The binder covers a surface made of a helix and the N-terminal strand of its target, a Methanobrevibacter protein adenylyltransferase, along with nearby loops. The binder is a nanobody, numbered sequentially rather than by an antibody scheme.

Target sequence: MIHKTQLSKSKNSNKRKQIAIDFANSLNNPEIEKIILFGSVARGEDNKDSDIDILIVTFNVDDDLMIEDEIYGKTFDILLETGEYLSVKMIDSEHYKRHINFSFYKNIEKDGVLIG

Starting nanobody: QVQLVESGGGLVQAGGSLRLSCTASGRSLSTYAVAWFRQAPGKERDRVSAILHDGSLTWYHDSVKGRFTISRDNAKNTVYLQMNSLKPEDTAVYYCAAVDTAPDDDEEPELYWGQGTQVTVSS

In silico complex, binder last:
Amino acid sequence: MIHKTQLSKSKNSNKRKQIAIDFANSLNNPEIEKIILFGSVARGEDNKDSDIDILIVTFNVDDDLMIEDEIYGKTFDILLETGEYLSVKMIDSEHYKRHINFSFYKNIEKDGVLIG
Amino acid sequence: QVQLVESGGGLVQAGGSLRLSCTASGRSLSTYAVAWFRQAPGKERDRVSAILHDGSLTWYHDSVKGRFTISRDNAKNTVYLQMNSLKPEDTAVYYCAAVDTAPDDDEEPELYWGQGTQVTVSS
Repeated sequence: MIHKTQLSKSKNSNKRKQIAIDFANSLNNPEIEKIILFGSVARGEDNKDSDIDILIVTFNVDDDLMIEDEIYGKTFDILLETGEYLSVKMIDSEHYKRHINFSFYKNIEKDGVLIG
Repeated sequence: QVQLVESGGGLVQAGGSLRLSCTASGRSLSTYAVAWFRQAPGKERDRVSAILHDGSLTWYHDSVKGRFTISRDNAKNTVYLQMNSLKPEDTAVYYCAAVDTAPDDDEEPELYWGQGTQVTVSS
């Protein structure tokens, strides 16, 4: 009656970073300017409870509905496959540039890793 | 340790509605993400919808977007799939699956499945 599948969850930070890189490589949308890994995984300070924090910067604000749908579908696929949650934030390029001095974006500029 | 039971399936005419329930026992679903899948005869199991453990993120396959709504009720340890404007192509066995997003200790992560509930949409 009980049915379960063992997931292939990463047990070290290099695996979480690799999951982020593979996710970024799976995205072929030309509206994506860059994909940045940030937070504890980017700093190498992650543990089993850490989310994989990703920022996606897009060229145009008008394309985000199609991109969001693809991204959320892939994040749920990865979660169900591995047990790792990718916490993705999306922002257009002009918004990113305008807010670069806010603490959130300062930390991304300091510690973030470009992965796509 | 987590047992999932789907209910609410049945026979309905095209254009009708059904609400599926995925109820957990053994453990609270409060840290679990839940997804609905469906499998039609002769086809692979497809993703239908998913909801994050706190309800902050939902996802829908394009074929059901605008017609299906996923929700959760933590007090009843239940996740729902409201299916409106049903079409014959929605006919399938529907499964819920759950994964702990914040497992305790050294416990290996596992994807728990229900046994499925049949949905049949007649034309």

The target helix presents Tyr72, Phe76, Leu79 and Leu80 to the binder's CDR loops and framework, while the strand around target Thr5 pairs with the end of CDR3. All structures and binding changes here are computed predictions, not observations. Each design changes the current lead, which is initially the starting nanobody.

## Design 1: A102G and P103G

In the binder's CDR3, Ala102 has no steady contact and Pro103 grazes target Lys9 and Asp49. What's the binding verdict on two glycines?

Prediction: Unfavorable, with weaker binding. Gly102 just brushes target Lys48, and Gly103 makes no lasting contact. The extra flexibility may make the loop costlier to order.

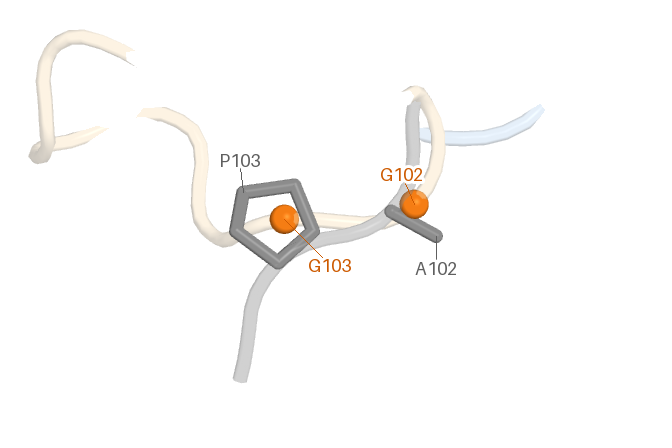
A102G and P103G, with no target residue near enough to draw and the old binder overlaid on the new pose; close-ups show old side chains gray, new ones orange and target residues blue. Here and below, any dashes link polar atoms that lie close in one sampled model; the description keeps to bonds found in a majority of the models.

## Design 2: L111S

Binder Leu111, in CDR3, pairs its backbone with target Thr5 and packs against target Leu7. Would L111S outcompete the current lead?

Prediction: No, it would plausibly lose by a wide margin. No reliable pose emerges. Serine can form the same backbone bond, so the missing hydrophobic side chain is the likely cause.

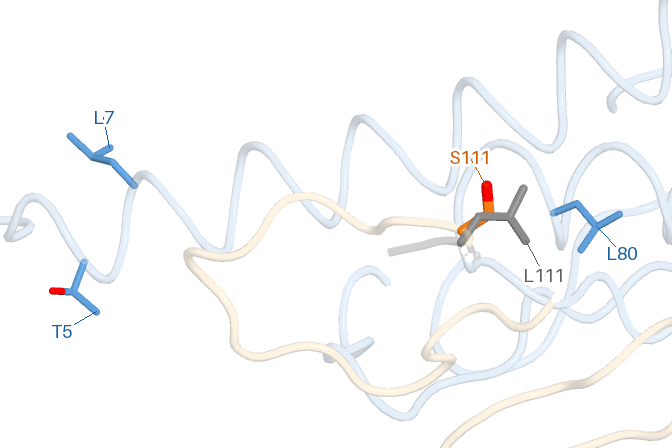
L111S with target Thr5, Leu7 and Leu80.

## Design 3: W59I and L111F

CDR2's Trp59 lies against target Tyr72, Gly73 and Phe76 and hydrogen-bonds to the Asp69 backbone. Binder Leu111 touches target Leu7. What is the expected outcome of replacing both?

Prediction: Probably greatly diminished binding. The model cannot place the binder confidently. Isoleucine lacks tryptophan's broad face and hydrogen-bond donor, and phenylalanine may fit poorly at 111; either could be responsible.

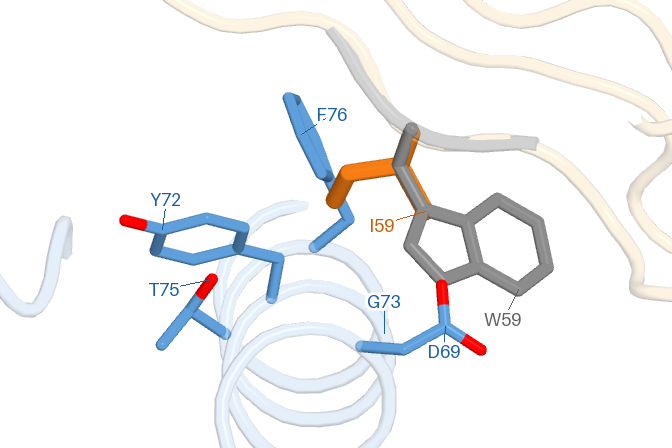
W59I overlaid on the earlier pose, with target Asp69, Tyr72, Gly73, Thr75 and Phe76.

## Design 4: A35N and L52A

CDR1's Ala35 meets target Leu80, and CDR2's Leu52 meets target Phe76 and Tyr85. What would you expect from these two changes?

Prediction: Expect much weaker binding. The pose becomes uncertain. A polar amide beside leucine and a shortened side chain beside the aromatic rings could each spoil the hydrophobic contact.

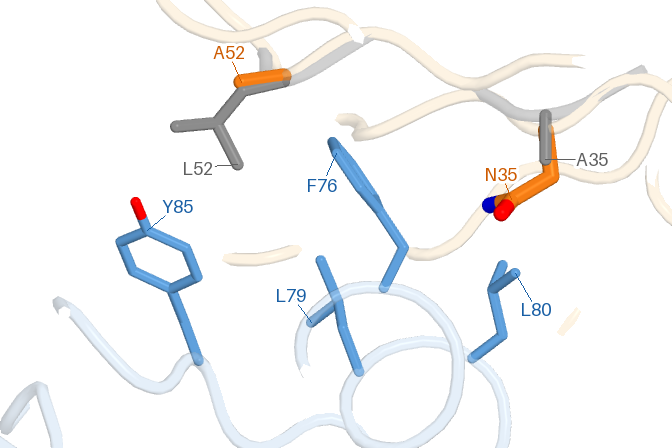
A35N and L52A overlaid on the earlier pose, with target Phe76, Leu79, Leu80 and Tyr85.

## Design 5: L57K and E110D

CDR2's Leu57 rests on target Tyr72 and Phe76, while CDR3's Glu110 forms a salt bridge with target Lys4. True or false: these changes would favor binding.

Prediction: False; they would strongly disfavor it. No convincing complex forms. Lysine brings charge to a nonpolar contact, and the shorter aspartate may reach Lys4 less well.

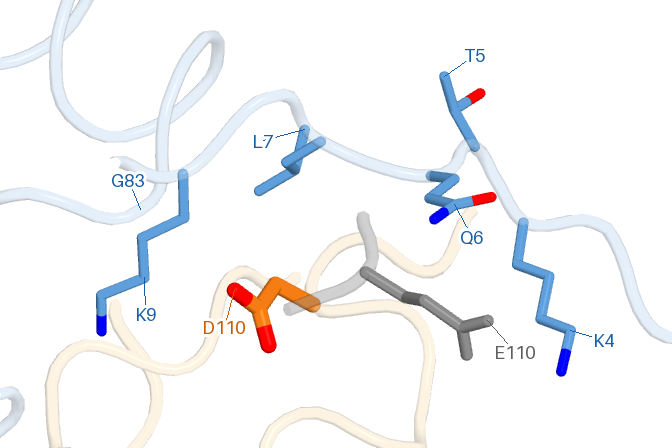
E110D overlaid on the earlier pose, with target Lys4, Thr5, Gln6, Leu7, Lys9 and Gly83.

## Design 6: E108I and Y112D

In CDR3, Glu108 forms a salt bridge with target Lys11, and Tyr112 leans on target Lys4. What's the verdict on this pair?

Prediction: Unfavorable, with weaker binding. Neither new residue holds a steady contact. The binder shifts, gaining some contacts but losing hydrogen bonds to the target's Leu7 and Asp69 backbones. The two original side chains may help hold it in place.

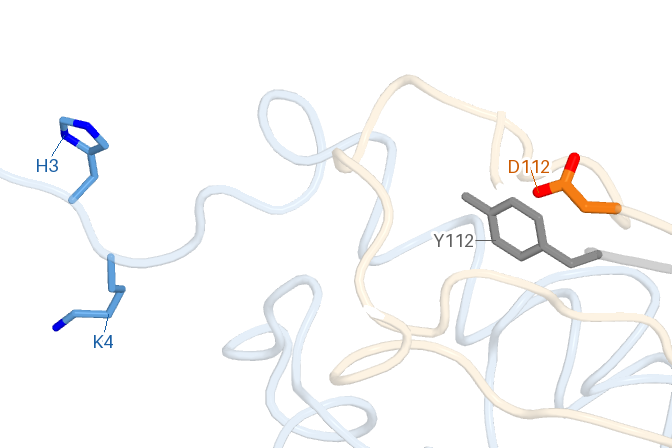
Y112D with target His3 and Lys4.

## Design 7: A50L and L111D

CDR2's Ala50 sits against target Phe76, and binder Leu111 against target Leu7. Would this variant outcompete the current lead?

Prediction: No, it would plausibly fall far behind. Its placement is unreliable. Aspartate removes hydrophobic bulk, as serine did, and leucine at 50 may crowd Phe76.

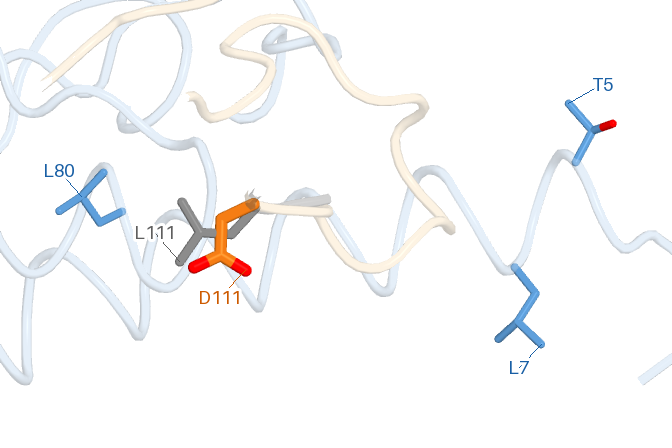
L111D with target Thr5, Leu7 and Leu80.

## Design 8: A35Y and L52V

Binder Ala35 contacts target Leu80, and binder Leu52 contacts target Phe76 and Tyr85. What is the expected outcome of enlarging one and shrinking the other?

Prediction: Probably much poorer binding. The model finds no dependable pose. Tyrosine may be too large for alanine's space, though valine could contribute too.

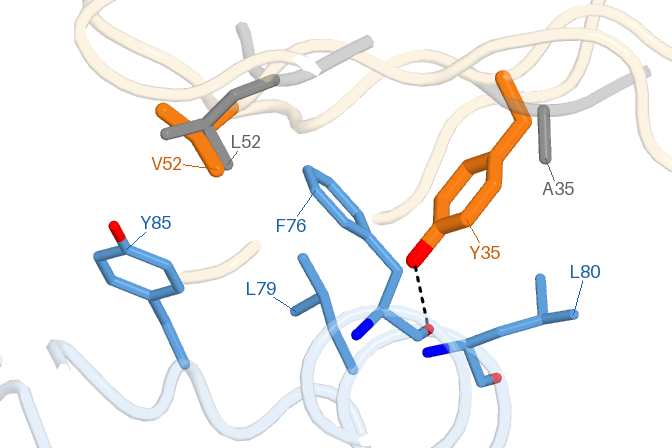
A35Y and L52V with target Phe76, Leu79, Leu80 and Tyr85.

## Design 9: T101V and P109V

In CDR3, Thr101 touches target Leu79. Pro109 pairs with the target's Leu7 backbone and packs against Leu7 and Lys9. What would you expect from valine at both?

Prediction: Expect stronger binding, probably. Both valines keep those contacts, though binder Arg47 stops packing against target Asp77. Replacing a hydroxyl with a methyl may suit Leu79, and valine favors strand geometry at 109. The pair enters the current lead, with the credit undivided.

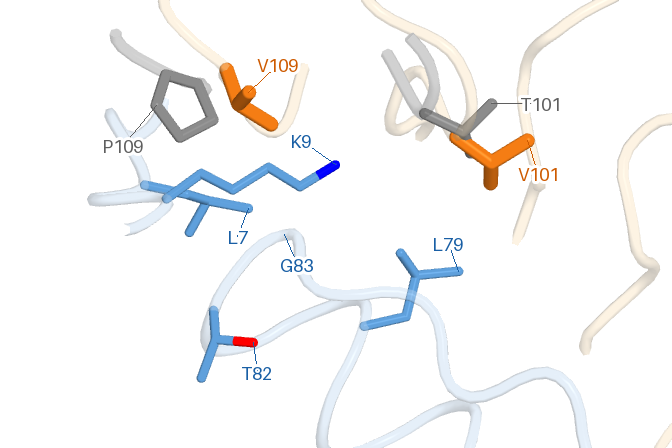
T101V and P109V with target Leu7, Lys9, Leu79, Thr82 and Gly83.

## Design 10: V99Y and D105T

CDR3's Val99 packs against target Leu79, while Asp105 lies near the like charge of target Asp49. True or false: these changes would favor binding.

Prediction: False; they would disfavor it heavily. No trustworthy pose remains. Removing a repulsion ought to help, so crowding by the tyrosine is the likelier, though unproven, explanation.

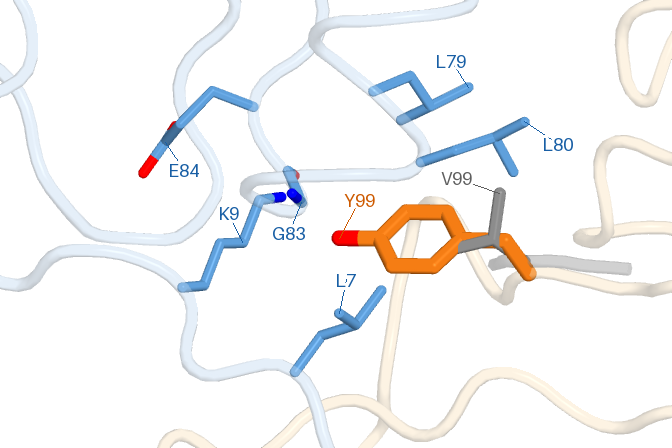
V99Y with target Leu7, Lys9, Leu79, Leu80, Gly83 and Glu84.

## Design 11: V101Y and V109D

Binder Val101 meets target Leu79, and binder Val109 lies along target Leu7 and Lys9. What's the verdict on replacing them?

Prediction: Unfavorable, with much weaker binding. Tyr101 trades Leu79 for target Tyr85, while Asp109 keeps valine's contacts. Losing Leu79 or putting charge beside Leu7 may be costly, but the contacts hardly explain so large a drop.

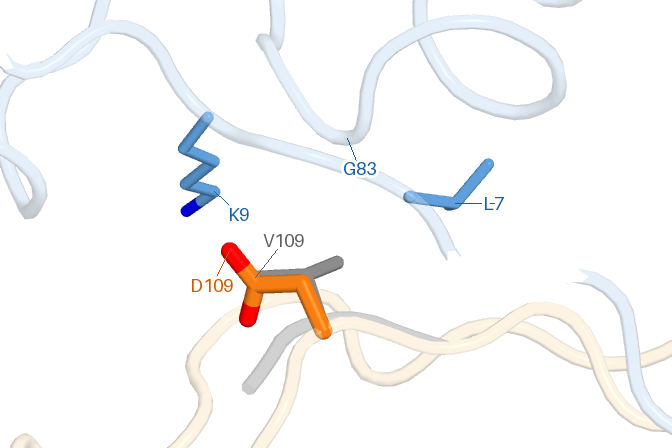
V109D with target Leu7, Lys9 and Gly83.

## Design 12: L57V

Binder Leu57, in CDR2, lies against target Tyr72 and Phe76. Would L57V outcompete the current lead?

Prediction: Yes, plausibly it would. Valine keeps both contacts, while binder Val101 gains target Tyr85 and binder Gln1 gains target Ile2. The shorter, still nonpolar side chain may let the binder settle better. L57V joins the current lead.

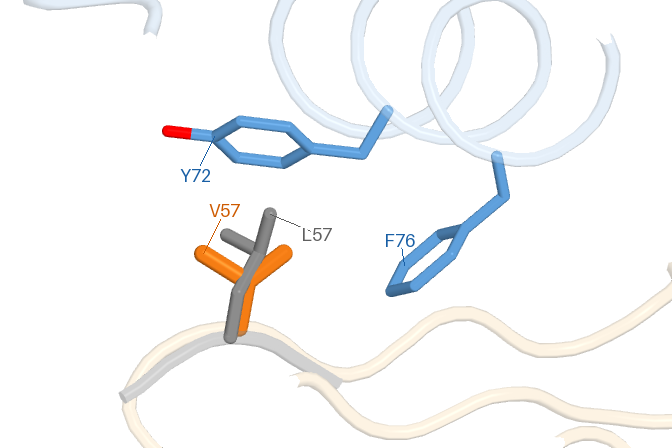
L57V with target Tyr72 and Phe76.

## Design 13: L52F and Y112Q

Binder Leu52 contacts target Phe76 and Tyr85, and binder Tyr112 now covers target Ile2 and Lys4. What is the expected outcome of these changes?

Prediction: Probably sharply diminished binding. Phe52 keeps leucine's partners, but Gln112 only skims target His3 and Lys4, and binder Val57 loses Phe76. As in design 6, removing the ring at 112 is a plausible cause, though never tested alone.

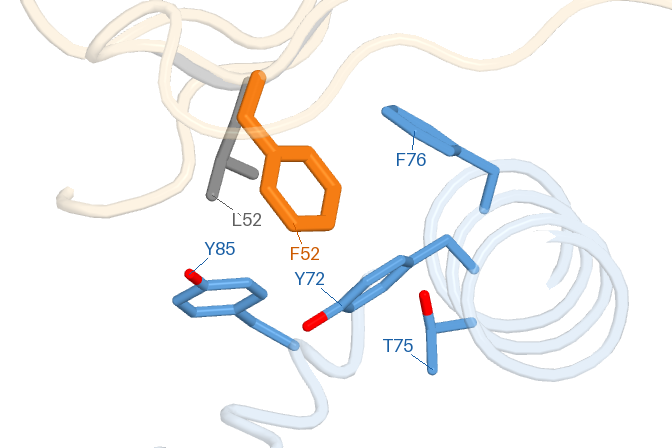
L52F with target Tyr72, Thr75, Phe76 and Tyr85.

## Design 14: L52V and E108R

Binder Leu52 sits on target Phe76 and Tyr85, and binder Glu108 now hydrogen-bonds to target Gln6. What would you expect from this pair?

Prediction: Expect weaker binding, likely. Val52 retains both partners, but Arg108 scarcely reaches Gln6, and binder Trp59 loses target Asp69. The lost hydrogen bonds may matter, as may positive charge near a lysine-rich target segment.

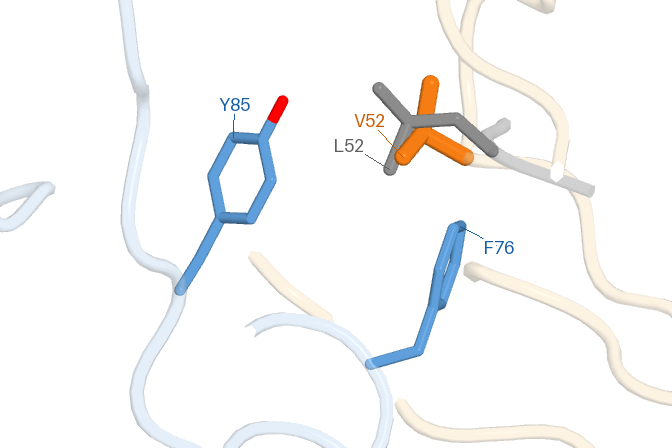
L52V with target Phe76 and Tyr85.

## Design 15: L52Y and E110Y

Binder Leu52 touches target Phe76 and Tyr85. Binder Glu110 packs along target Lys4 and Gln6, forming a salt bridge with the lysine. True or false: two tyrosines would favor binding.

Prediction: True. Tyr52 keeps leucine's partners, adds target Tyr72 and Leu79, and hydrogen-bonds to target Thr75. Tyr110 gives up the salt bridge but still lies on Lys4 and Gln6. Broader packing at either site could explain the gain, and both changes enter the current lead.

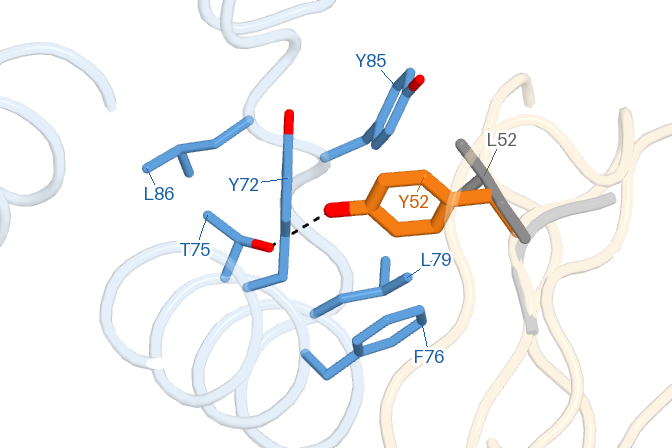
L52Y with target Tyr72, Thr75, Phe76, Leu79, Tyr85 and Leu86.

## Design 16: Y52L and D105G

Binder Tyr52 spans the target helix and Tyr85, and binder Asp105 now hydrogen-bonds to the target's Lys48 backbone. What's the verdict on these changes?

Prediction: Indifferent, with no real change. Leu52 contacts only Phe76 and Tyr85, while the Gly105 backbone bonds to target Lys48 and Asp49. Either glycine offsets a loss, or Tyr52 adds less than its contacts suggest. The current lead stays.

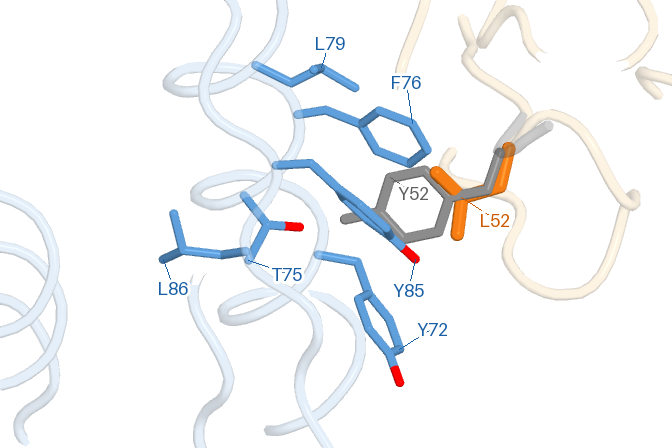
Y52L with target Tyr72, Thr75, Phe76, Leu79, Tyr85 and Leu86.

## Design 17: A50V and Y110M

Binder Ala50 abuts target Phe76, and binder Tyr110 covers target Lys4 and Gln6. Would this variant outcompete the current lead?

Prediction: No, it would plausibly lose badly. Both replacements keep their partners, and Met110 adds target Thr5. However, binder Ala35 and Phe37 lose target Leu80, and binder Trp59 loses Phe76. Extra bulk at 50 may disturb the fit against the helix, consistent with design 7, though neither design isolates it.

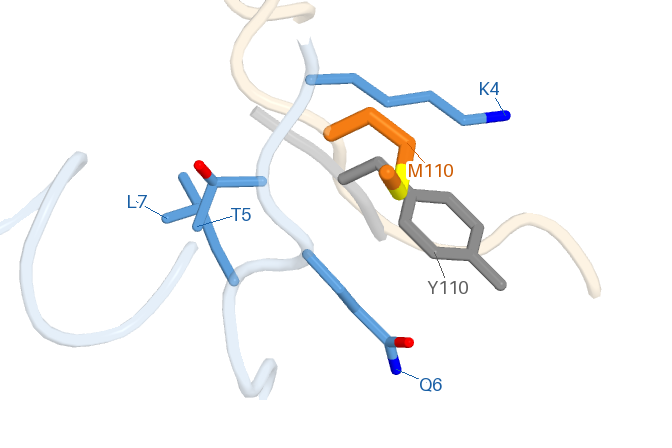
Y110M with target Lys4, Thr5, Gln6 and Leu7.

## Design 18: L111Q

Binder Leu111 still pairs with the target's Thr5 backbone and packs against Leu7. What is the expected outcome of glutamine here?

Prediction: Probably greatly diminished binding. The model settles on no reliable pose. Glutamine is close to leucine in size, so this result and L111S together suggest that the position needs hydrophobic character.

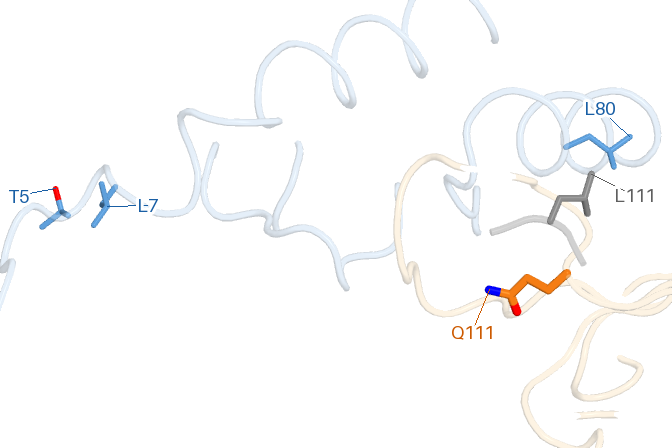
L111Q with target Thr5, Leu7 and Leu80.

## What this target wants

The best design overall is design 15, carrying L52Y, L57V, T101V, P109V and E110Y. It is predicted to bind far better than the starting nanobody, with a confidently modelled interface.

Final nanobody: QVQLVESGGGLVQAGGSLRLSCTASGRSLSTYAVAWFRQAPGKERDRVSAIYHDGSVTWYHDSVKGRFTISRDNAKNTVYLQMNSLKPEDTAVYYCAAVDVAPDDDEEVYLYWGQGTQVTVSS

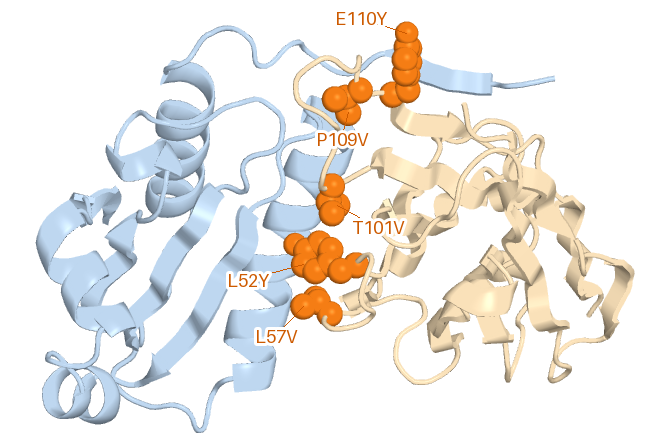
The whole final complex, with the target pale blue, the binder pale orange and side chains that differ from the start as orange spheres.

Along the target's N-terminal strand, the predictions favor backbone pairing from binder positions 109, 111 and 113 to target Leu7, Thr5 and His3. Leucine at 111 is the clearest requirement, since serine and glutamine each undo the modelled complex alone. The favored neighbors are Glu108, Val109, and tyrosines at 110 and 112, whose rings lie against target Lys4.

On the target helix, the predictions favor closely fitted nonpolar side chains: binder Ala35 against Leu80, Ala50 against Phe76, Val99 and Val101 against Leu79, and Val57 and Trp59 by Tyr72. Tyrosine or leucine can serve at binder position 52, facing target Phe76 and Tyr85. Valine at 57 is the only gain traced to a single change.

The predictions argue against polar residues at binder position 111. More tentatively, because these changes came in pairs, they disfavor extra bulk at 35, 50, 99 and 101, charge at 57 or 109, removing the rings at 59 or 112, and glycines at 102 and 103.